The target was the middle component of a three-component ABC system from the Rhizobium/Agrobacterium group, or possibly one domain of it: MRANHEELILRNPVLGACLFWQFARTFAESRDDDYPTLPLFFIVAAMLFHKPTVEKAYRMNFESGILKAISDRPDIIAGLQSRMEDYSKSTLLTLQVAASAKLLSRVASDGMPSFRAIGNELPRELRRPESPVTEMLAASKRLGAWFASESSLAVQRHLRVEF

The starting binder was a nanobody, numbered sequentially along its chain: QVQLVESGGGSVQAGGSLRLSCAASGSGFVILRMGWYRQAPGKQRELVAAIFMGLSTKYADFVKGRFTISRDNAKNTVYLQMNSLKPEDTAVYYCKAKVVSVDNLLDESDYWGQGTQVTVSS

Modelled complex:
Amino acid sequence: MRANHEELILRNPVLGACLFWQFARTFAESRDDDYPTLPLFFIVAAMLFHKPTVEKAYRMNFESGILKAISDRPDIIAGLQSRMEDYSKSTLLTLQVAASAKLLSRVASDGMPSFRAIGNELPRELRRPESPVTEMLAASKRLGAWFASESSLAVQRHLRVEF
Amino acid sequence: QVQLVESGGGSVQAGGSLRLSCAASGSGFVILRMGWYRQAPGKQRELVAAIFMGLSTKYADFVKGRFTISRDNAKNTVYLQMNSLKPEDTAVYYCKAKVVSVDNLLDESDYWGQGTQVTVSS
């Protein structure tokens, strides 16, 4: 029996850590040493652990943005706030695993930690993923670009969340 | 170590409004969730409203539209705007914060304020 999308990520925190690495790397490439803060990872987990969001995002244009994704697929924001809280322990575990595996490093930022992607590539074992991991990484990359192109306030407004 | 200081309680006539504040202070922690609980004489403490990182809110059923929780991230302060107050809202209101250590995100702790009295007279 194949595990479903959510179960695959939750049972494999190294997979989650790689998804967070890809998000953080793409975010920083767009923002030039401006790293994503902890709250963004709660949002990213709630989106990446949600199969419909990944299915919509992974093939979208990098320039499309989160508003077009929501317009095309409104269930991206349905239940998003609930999922952020429901996955909060998993998000924190995944970040801790990413730090322990030296995929992310904590960077102090106004009393709220931010996370910098370490290195230019995933570990060799993780560089040639197969479906559905390929799609998850592709979606994570798009989220990195999209969140980096928006102010924190604009992200909050688009996703109907508050930081 | 986190300290929580509540303010804004007091007495008000039925139909009136009060705004509670809870300011969190301390270092070395990230505050994940802040909320308000209340305890009337002879009753168990019950959730009123909570806010997760400023990202999502939860309200008890008895609140239904009368109370609004909000957070000022710059001041690390949570507010409870209470409108259309009823005598049954009379209780001690407690602020609660769930935090994690910045050094170990798996290290969770809960902190409570001392409580502030809200009295609603008919």
């Amino acid at each position: 029996m194949r595990a479903n999308h959510e179960e695959l990520i939750l049972r494999n925190p190294v997979l989650g850590a790689c998804l967070f690495w890809q998000f953080a790397r793409t975010f920083a490439e767009s923002r030039d040493d401006d790293y994503p803060t902890l709250p963004l990872f709660f949002i990213v987990a709630a989106m990446l652990f949600h199969k419909p969001t990944v299915e919509k995002a992974y093939r979208m244009n990098f320039e499309s943005g989160i508003l077009k994704a929501i317009s095309d697929r409104p269930d991206i924001i349905a239940g998003l706030q609930s999922r952020m809280e429901d996955y909060s322990k998993s998000t924190l575990l995944t970040l801790q695993v990413a730090a322990s595996a030296k995929l992310l490093s904590r960077v102090a930022s106004d009393g709220m930690p931010s996370f910098r992607a370490i290195g230019n590539e995933l570990p060799r074992e993780l560089r040639r993923p197969e479906s559905p991991v390929t799609e998850m990484l592709a979606a994570s990359k798009r989220l990195g670009a999209w969140f980096a192109s928006e102010s924190s306030l604009a992200v909050q407004r688009h996703l109907r969340v508050e930081f | 170590q986190v300290q929580l200081v509540e303010s804004g309680g007091g007495s008000v006539q039925a139909g009136g409004s009060l705004r509670l504040s809870c300011a969190a202070s301390g270092s070395g922690f990230v505050i994940l969730r802040m909320g308000w609980y209340r305890q009337a004489p002879g009753k168990q403490r019950e959730l009123v409203a909570a806010i997760f990182m400023g990202l999502s809110t939860k309200y008890a059923d008895f609140v239904k539209g009368r109370f609004t929780i909000s957070r000022d991230n710059a001041k690390n302060t949570v507010y409870l705007q209470m409108n259309s107050l009823k005598p049954e809202d009379t209780a001690v209101y407690y602020c609660k914060a769930k935090v994690v250590s910045v050094d170990n995100l798996l290290d969770e702790s809960d902190y409570w304020g001392q409580g502030t009295q809200v009295t609603v007279s008919s």

The site on the target combined helical residues, among them Leu38, Pro39, Phe42 and a stretch from Gln81 to Gln96, with loop residues around Met112 and at the C terminus. The nanobody approached it with all three complementarity-determining regions (CDRs): CDR1 lay near the Met112 loop, CDR2 reached Phe42 and the C terminus, and CDR3 met Leu92 to Gln96. Each candidate was compared with the template, the best design up to that point. All structures and effects described here were computed by prediction, and real binding may differ.

The first candidate, the V30S form of the binder, was predicted to grip the target far less tightly. Val30 in CDR1 had rested against the target's Leu38, Met112 and Pro113, whereas the serine variant could not be placed reliably. A small polar side chain probably made a poor partner for this nonpolar patch.

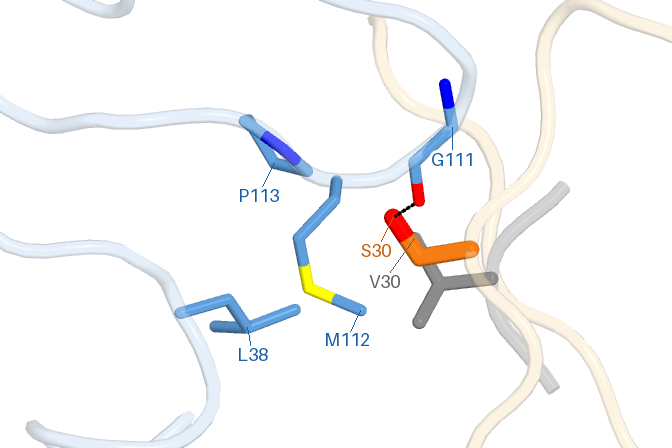
V30S beside the target's Leu38, Met112 and Pro113, with the old side chain gray, the new one orange and target residues blue. Here and below, any dashes link polar atoms that lie close in one sampled model; the text follows the consensus of the predictions, so the two can differ.

If F29Q, L55V and N104I were made together, binding would probably be severely compromised. The binder's Phe29 and Asn104 had only grazed the target, but Leu55 in CDR2 had lain against the target's Met84, Glu162 and Phe163, with backbone hydrogen bonds to Gln81 and Glu162. No dependable complex emerged. Shortening the leucine was a plausible cause, though it was not isolated.

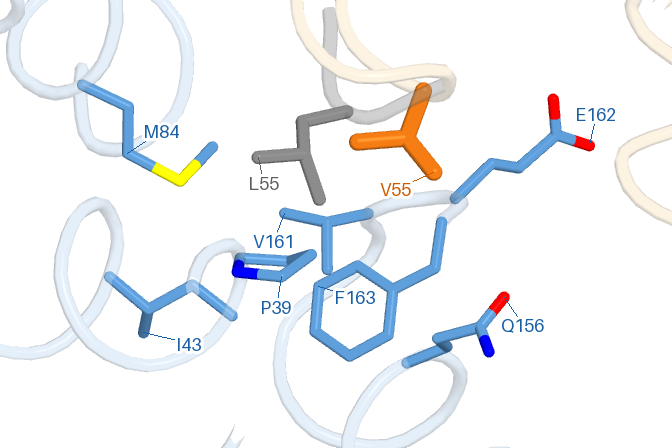
L55V, laid onto the template's pose, near the target's Met84, Glu162 and Phe163.

The candidate carrying G54I, V102D and N104Q was expected to bind much more weakly than the template. The binder's Gly54 had formed a backbone hydrogen bond with the target's Phe163, while the two CDR3 residues were peripheral. The variant's position was uncertain. Isoleucine may have crowded a spot suited to glycine, but the other mutations could also have contributed.

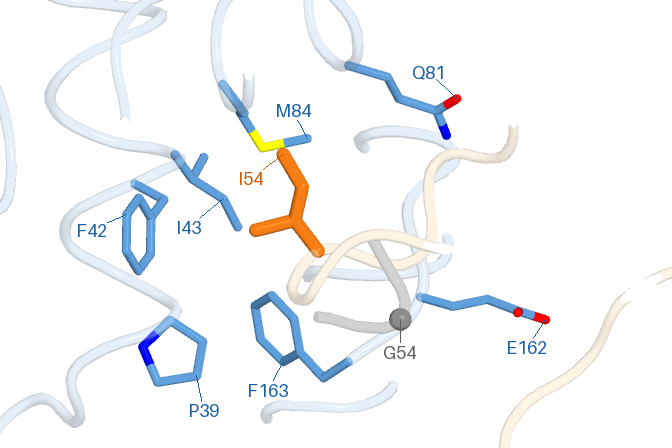
G54I, laid onto the template's pose, near the target's Phe42, Glu162 and Phe163.

With F52Y, S56R and T57P, all in CDR2, the modelled grip was looser. The binder's Phe52 had nestled among the target's Phe42, Met84, Glu85 and Ser88; Ser56 had touched Gln81, and Thr57 had brushed it. A new hydroxyl, a positive charge and a backbone-restricting proline arrived at once, and without a trustworthy pose their effects could not be separated.

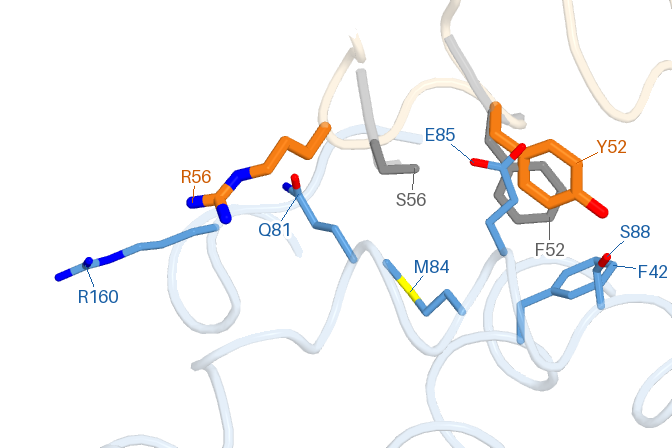
S56R and F52Y, laid onto the template's pose, near the target's Phe42, Gln81, Met84, Glu85 and Ser88.

Combining R33K, S56Y and N104D improved predicted binding, and this candidate became the template. Where serine had reached only the target's Gln81, Tyr56 spread across Gln81, Met84 and Glu85. The binder's Lys33 did not keep arginine's salt bridge to Glu85, Phe52 also lost touch with that residue, and position 104 stayed marginal. The broad ring lying along the helix may have outweighed these losses, although no mutation could be credited alone.

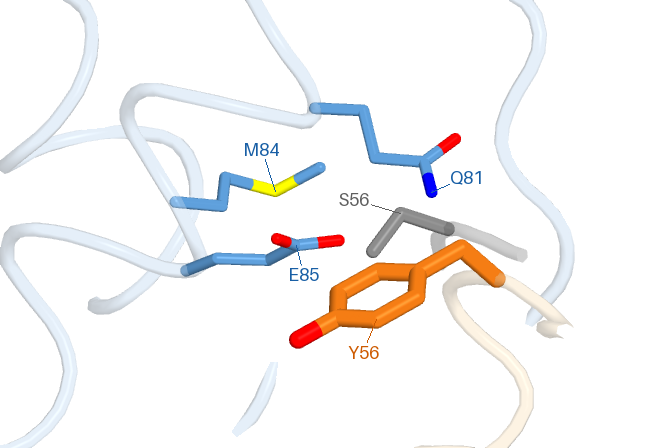
S56Y beside the target's Gln81, Met84 and Glu85.

The M53I, K58H and D103H variant was computed to bind far less strongly than the new template. The binder's Met53 had fitted among the target's Leu38, Pro39, Phe42 and Met112, Lys58 had formed a salt bridge with Glu85, and Asp103 had made only glancing contact. The prediction no longer settled on a complex. Either the loss of a flexible hydrophobic chain or the loss of the charge pair might have been responsible.

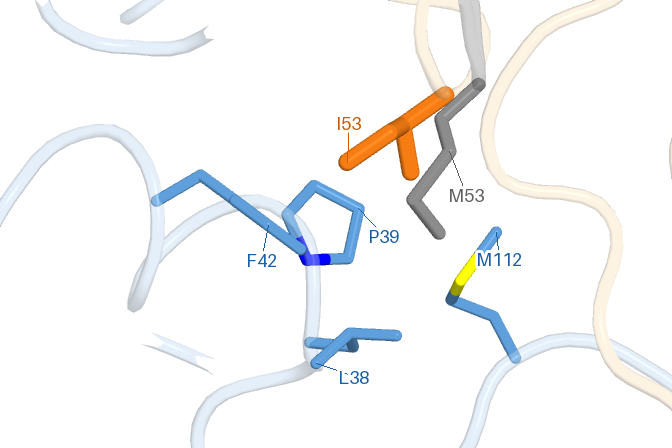
M53I among the target's Leu38, Pro39, Phe42 and Met112.

The F52Y mutation on its own was predicted to loosen the grip greatly. In this template, the binder's Phe52 sat against the target's Phe42 and Ser88, and tyrosine left the binding mode unresolved. Since the two side chains differ by one hydroxyl, the ring probably occupied a space with no room or hydrogen-bonding partner for that group.

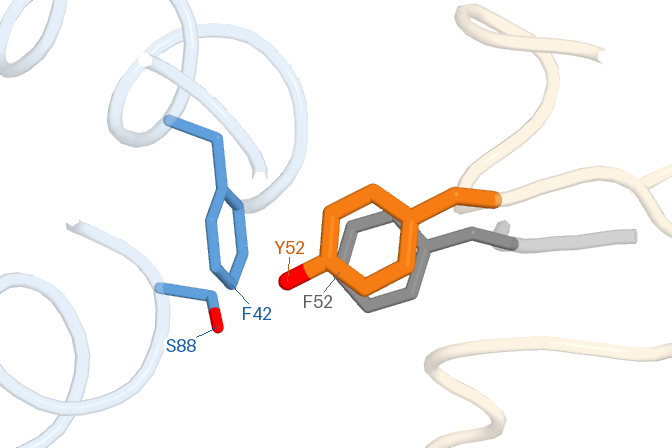
F52Y beside the target's Phe42 and Ser88.

If Y56S, D104N and L105Y were introduced, binding would probably suffer. Like the leucine it replaced in CDR3, Tyr105 contacted the target's Leu92, Leu95 and Phe115 and made a backbone hydrogen bond to Gln96. Position 104 remained peripheral, but Ser56 retreated to the target's Gln81 alone. The binder's Lys33 took over the Glu85 salt bridge from Lys58, Phe52 gained Met84 and Glu85, and Leu106 lost Gln96. The decline was consistent with a useful role for Tyr56, without proving it.

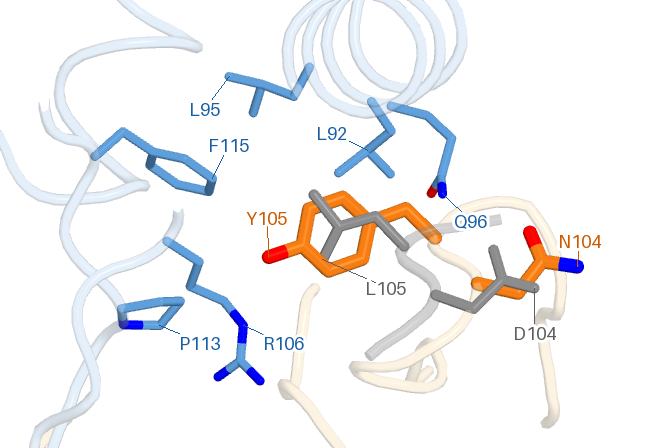
L105Y and D104N near the target's Leu92, Leu95, Gln96 and Phe115.

A candidate with D103Y, D104H and L106S was expected to bind less strongly than the template. The first two positions skimmed the target both before and after mutation. The binder's Leu106, however, had leaned on the target's Leu93 and Gln96, whereas serine held no lasting contact, and neighbouring Leu105 lost Leu92. Reduced hydrophobic cover over this helix was the likeliest explanation.

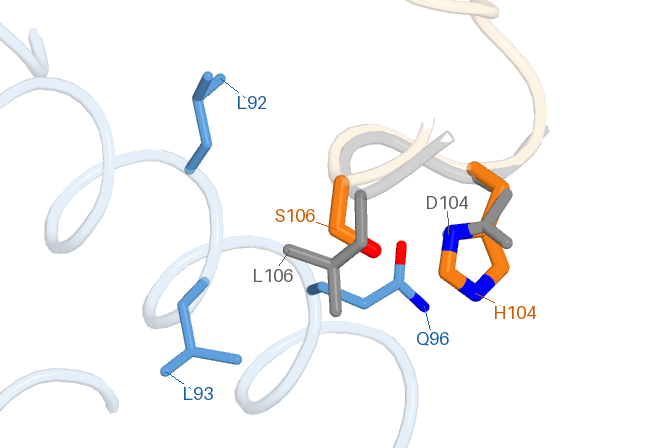
L106S and D104H near the target's Leu92, Leu93 and Gln96.

The D104N form held the target about as tightly in the model, and the template was retained. Aspartate and asparagine alike only brushed the target's Gln96, so the charge here seemed to matter little. This suggested that position 104 had not driven the earlier gain or the loss that accompanied its reversal.

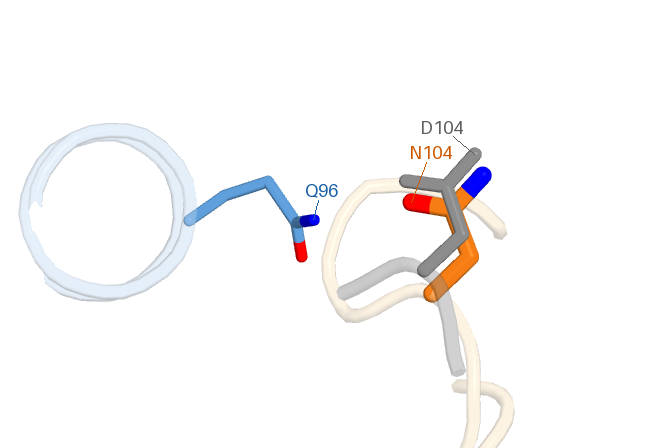
D104N beside the target's Gln96.

Making M53V, G54N and L55R together would probably impair binding severely. The binder's Met53 and Leu55 had jointly covered the target's Pro39 and Phe42, with Leu55 also reaching Phe163 and bonding to the Glu162 backbone; Gly54 lay at the edge of contact. No credible arrangement was found for the variant. Shortening one hydrophobic side chain and charging the other plausibly spoiled this nonpolar cluster.

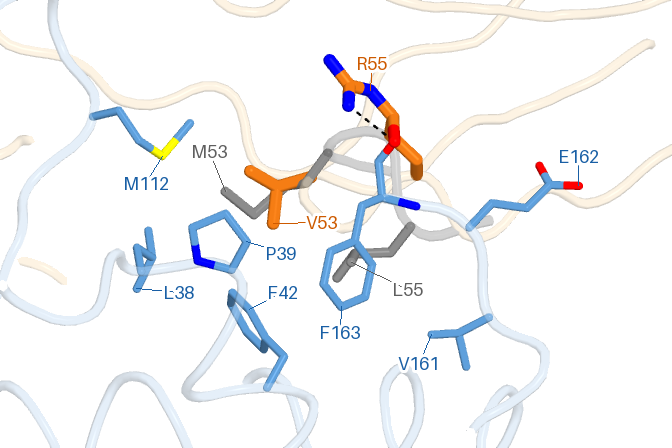
L55R and M53V near the target's Pro39, Phe42, Met112 and Phe163.

The Y56I candidate had a much lower predicted affinity than the template. The binder's Tyr56 had covered the target's Gln81, Met84 and Glu85, but with isoleucine the complex was poorly defined. Loss of the ring was an incomplete explanation, since serine had supported a defined pose. Isoleucine branches at its β-carbon, next to the backbone, and that bulk may have suited neither the loop nor the facing helix.

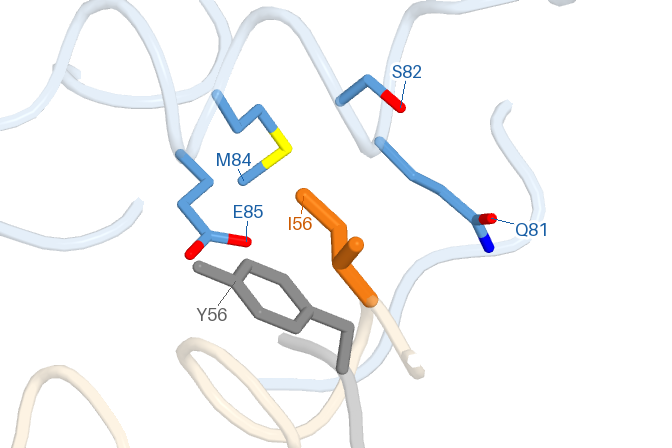
Y56I beside the target's Gln81, Met84 and Glu85.

With V30A, V100I and E108N, the binder was modelled to grip far less tightly, and its placement became unreliable. Its Val30 had contacted the target's Met112 and Pro113, while Val100 and Glu108 had merely skirted Leu92 and, for Glu108, Lys89. Alanine is nonpolar but may have been too small to replace valine, although the CDR3 mutations could have shared the blame.

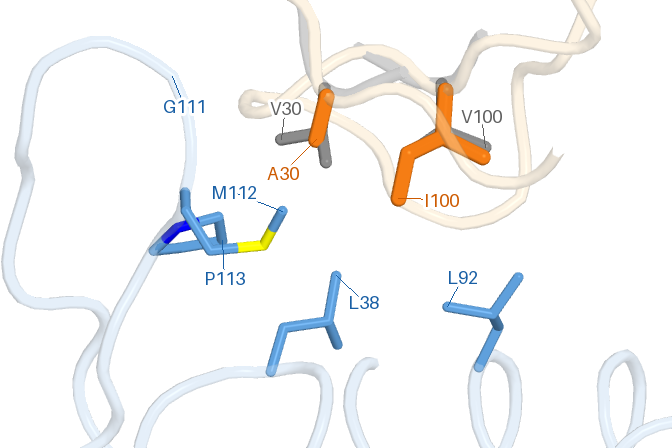
V30A and V100I near the target's Leu92, Met112 and Pro113.

If V30S were made in the current template, binding would again be expected to fall sharply. Valine's contacts with the target's Met112 and Pro113 gave way to an undetermined pose. The same result in two backgrounds strengthened the inference that this CDR1 position needed nonpolar bulk.

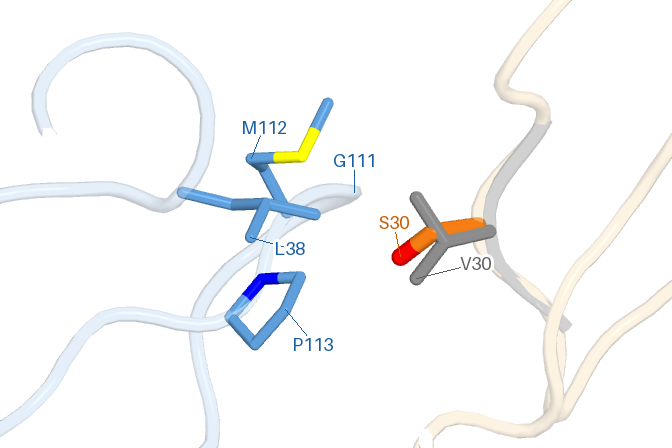
V30S near the target's Leu38, Met112 and Pro113.

The L55I variant was predicted to bind far more weakly than the template. The binder's Leu55 had fitted against the target's Pro39, Phe42 and Phe163 while its backbone bonded to Glu162; its isomer yielded no convincing complex. With size and hydrophobicity essentially unchanged, shape was the probable cause. The earlier candidate with valine, also β-branched, agreed with this reading.

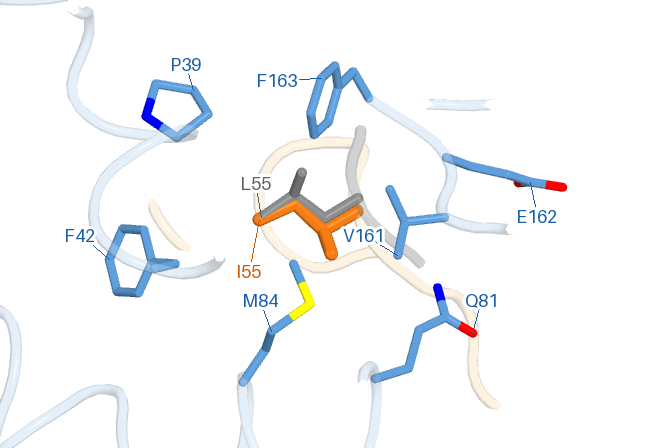
L55I among the target's Pro39, Phe42, Glu162 and Phe163.

The form combining I31V, V102I and D104N had a tighter predicted grip and became the template. Binder position 31 made no persistent contact with either side chain, while positions 102 and 104 continued to graze the target's Arg106 and Gln96, respectively. These contacts did not explain the gain. Because D104N alone had been neutral, one or both of the other mutations probably contributed.

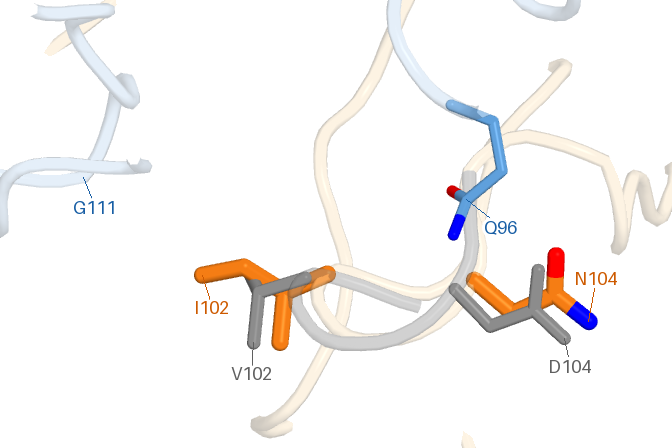
V102I and D104N near the target's Gln96 and Gly111.

Adding V99T was expected to improve binding further, and the mutation was kept. Neither valine nor the similarly shaped but more polar threonine engaged the target consistently from this CDR3 position. An indirect effect on the loop was possible, but the contacts offered no explanation.

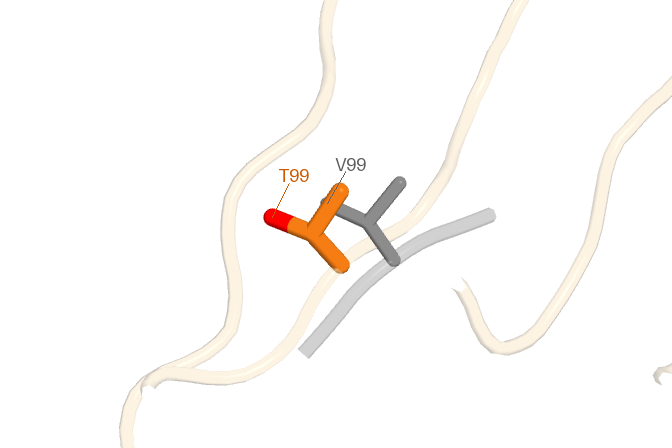
V99T, with no target residue close enough to be drawn.

The best design overall carried I31V, R33K, S56Y, V99T and V102I, with position 104 back at its original asparagine. It was predicted to bind far better than the starting nanobody, although confidence in its modelled interface was only moderate. Its sequence was: QVQLVESGGGSVQAGGSLRLSCAASGSGFVVLKMGWYRQAPGKQRELVAAIFMGLYTKYADFVKGRFTISRDNAKNTVYLQMNSLKPEDTAVYYCKAKTVSIDNLLDESDYWGQGTQVTVSS

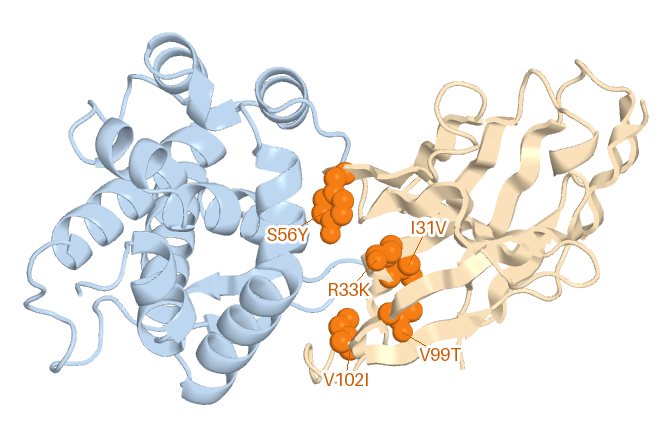
The final complex, with the target pale blue, the binder pale orange and side chains that differ from the start shown as orange spheres.

For this target, the predictions favored a closely fitted, largely hydrophobic CDR2. They supported phenylalanine at binder position 52 against the target's Phe42 and Ser88, flexible methionine at 53 among Leu38, Pro39, Phe42 and Met112, and leucine at 55 in the patch formed by Pro39, Phe42, Ile43, Met84, Val161 and Phe163. Glycine at 54 provided a backbone hydrogen bond to the target's Glu162, and tyrosine at 56 covered Gln81, Met84 and Glu85. On either side, the models favored the binder's Val30 against the target's Pro113, and Leu105 and Leu106 over the helix bearing Leu92, Leu93, Leu95 and Gln96. The backbones of binder residues 102 and 105 added hydrogen bonds to the target's Arg106 and Gln96.

The clearest changes to avoid, according to the predictions, were serine at binder position 30, tyrosine at 52 and isoleucine at 55 or 56. Replacing Met53, Gly54 or Leu106 was disfavored too, though only in combination with other mutations. Position 104 accepted either asparagine or aspartate, and conservative changes away from the main contacts accompanied predicted gains, whereas in the core even an isomer could be costly.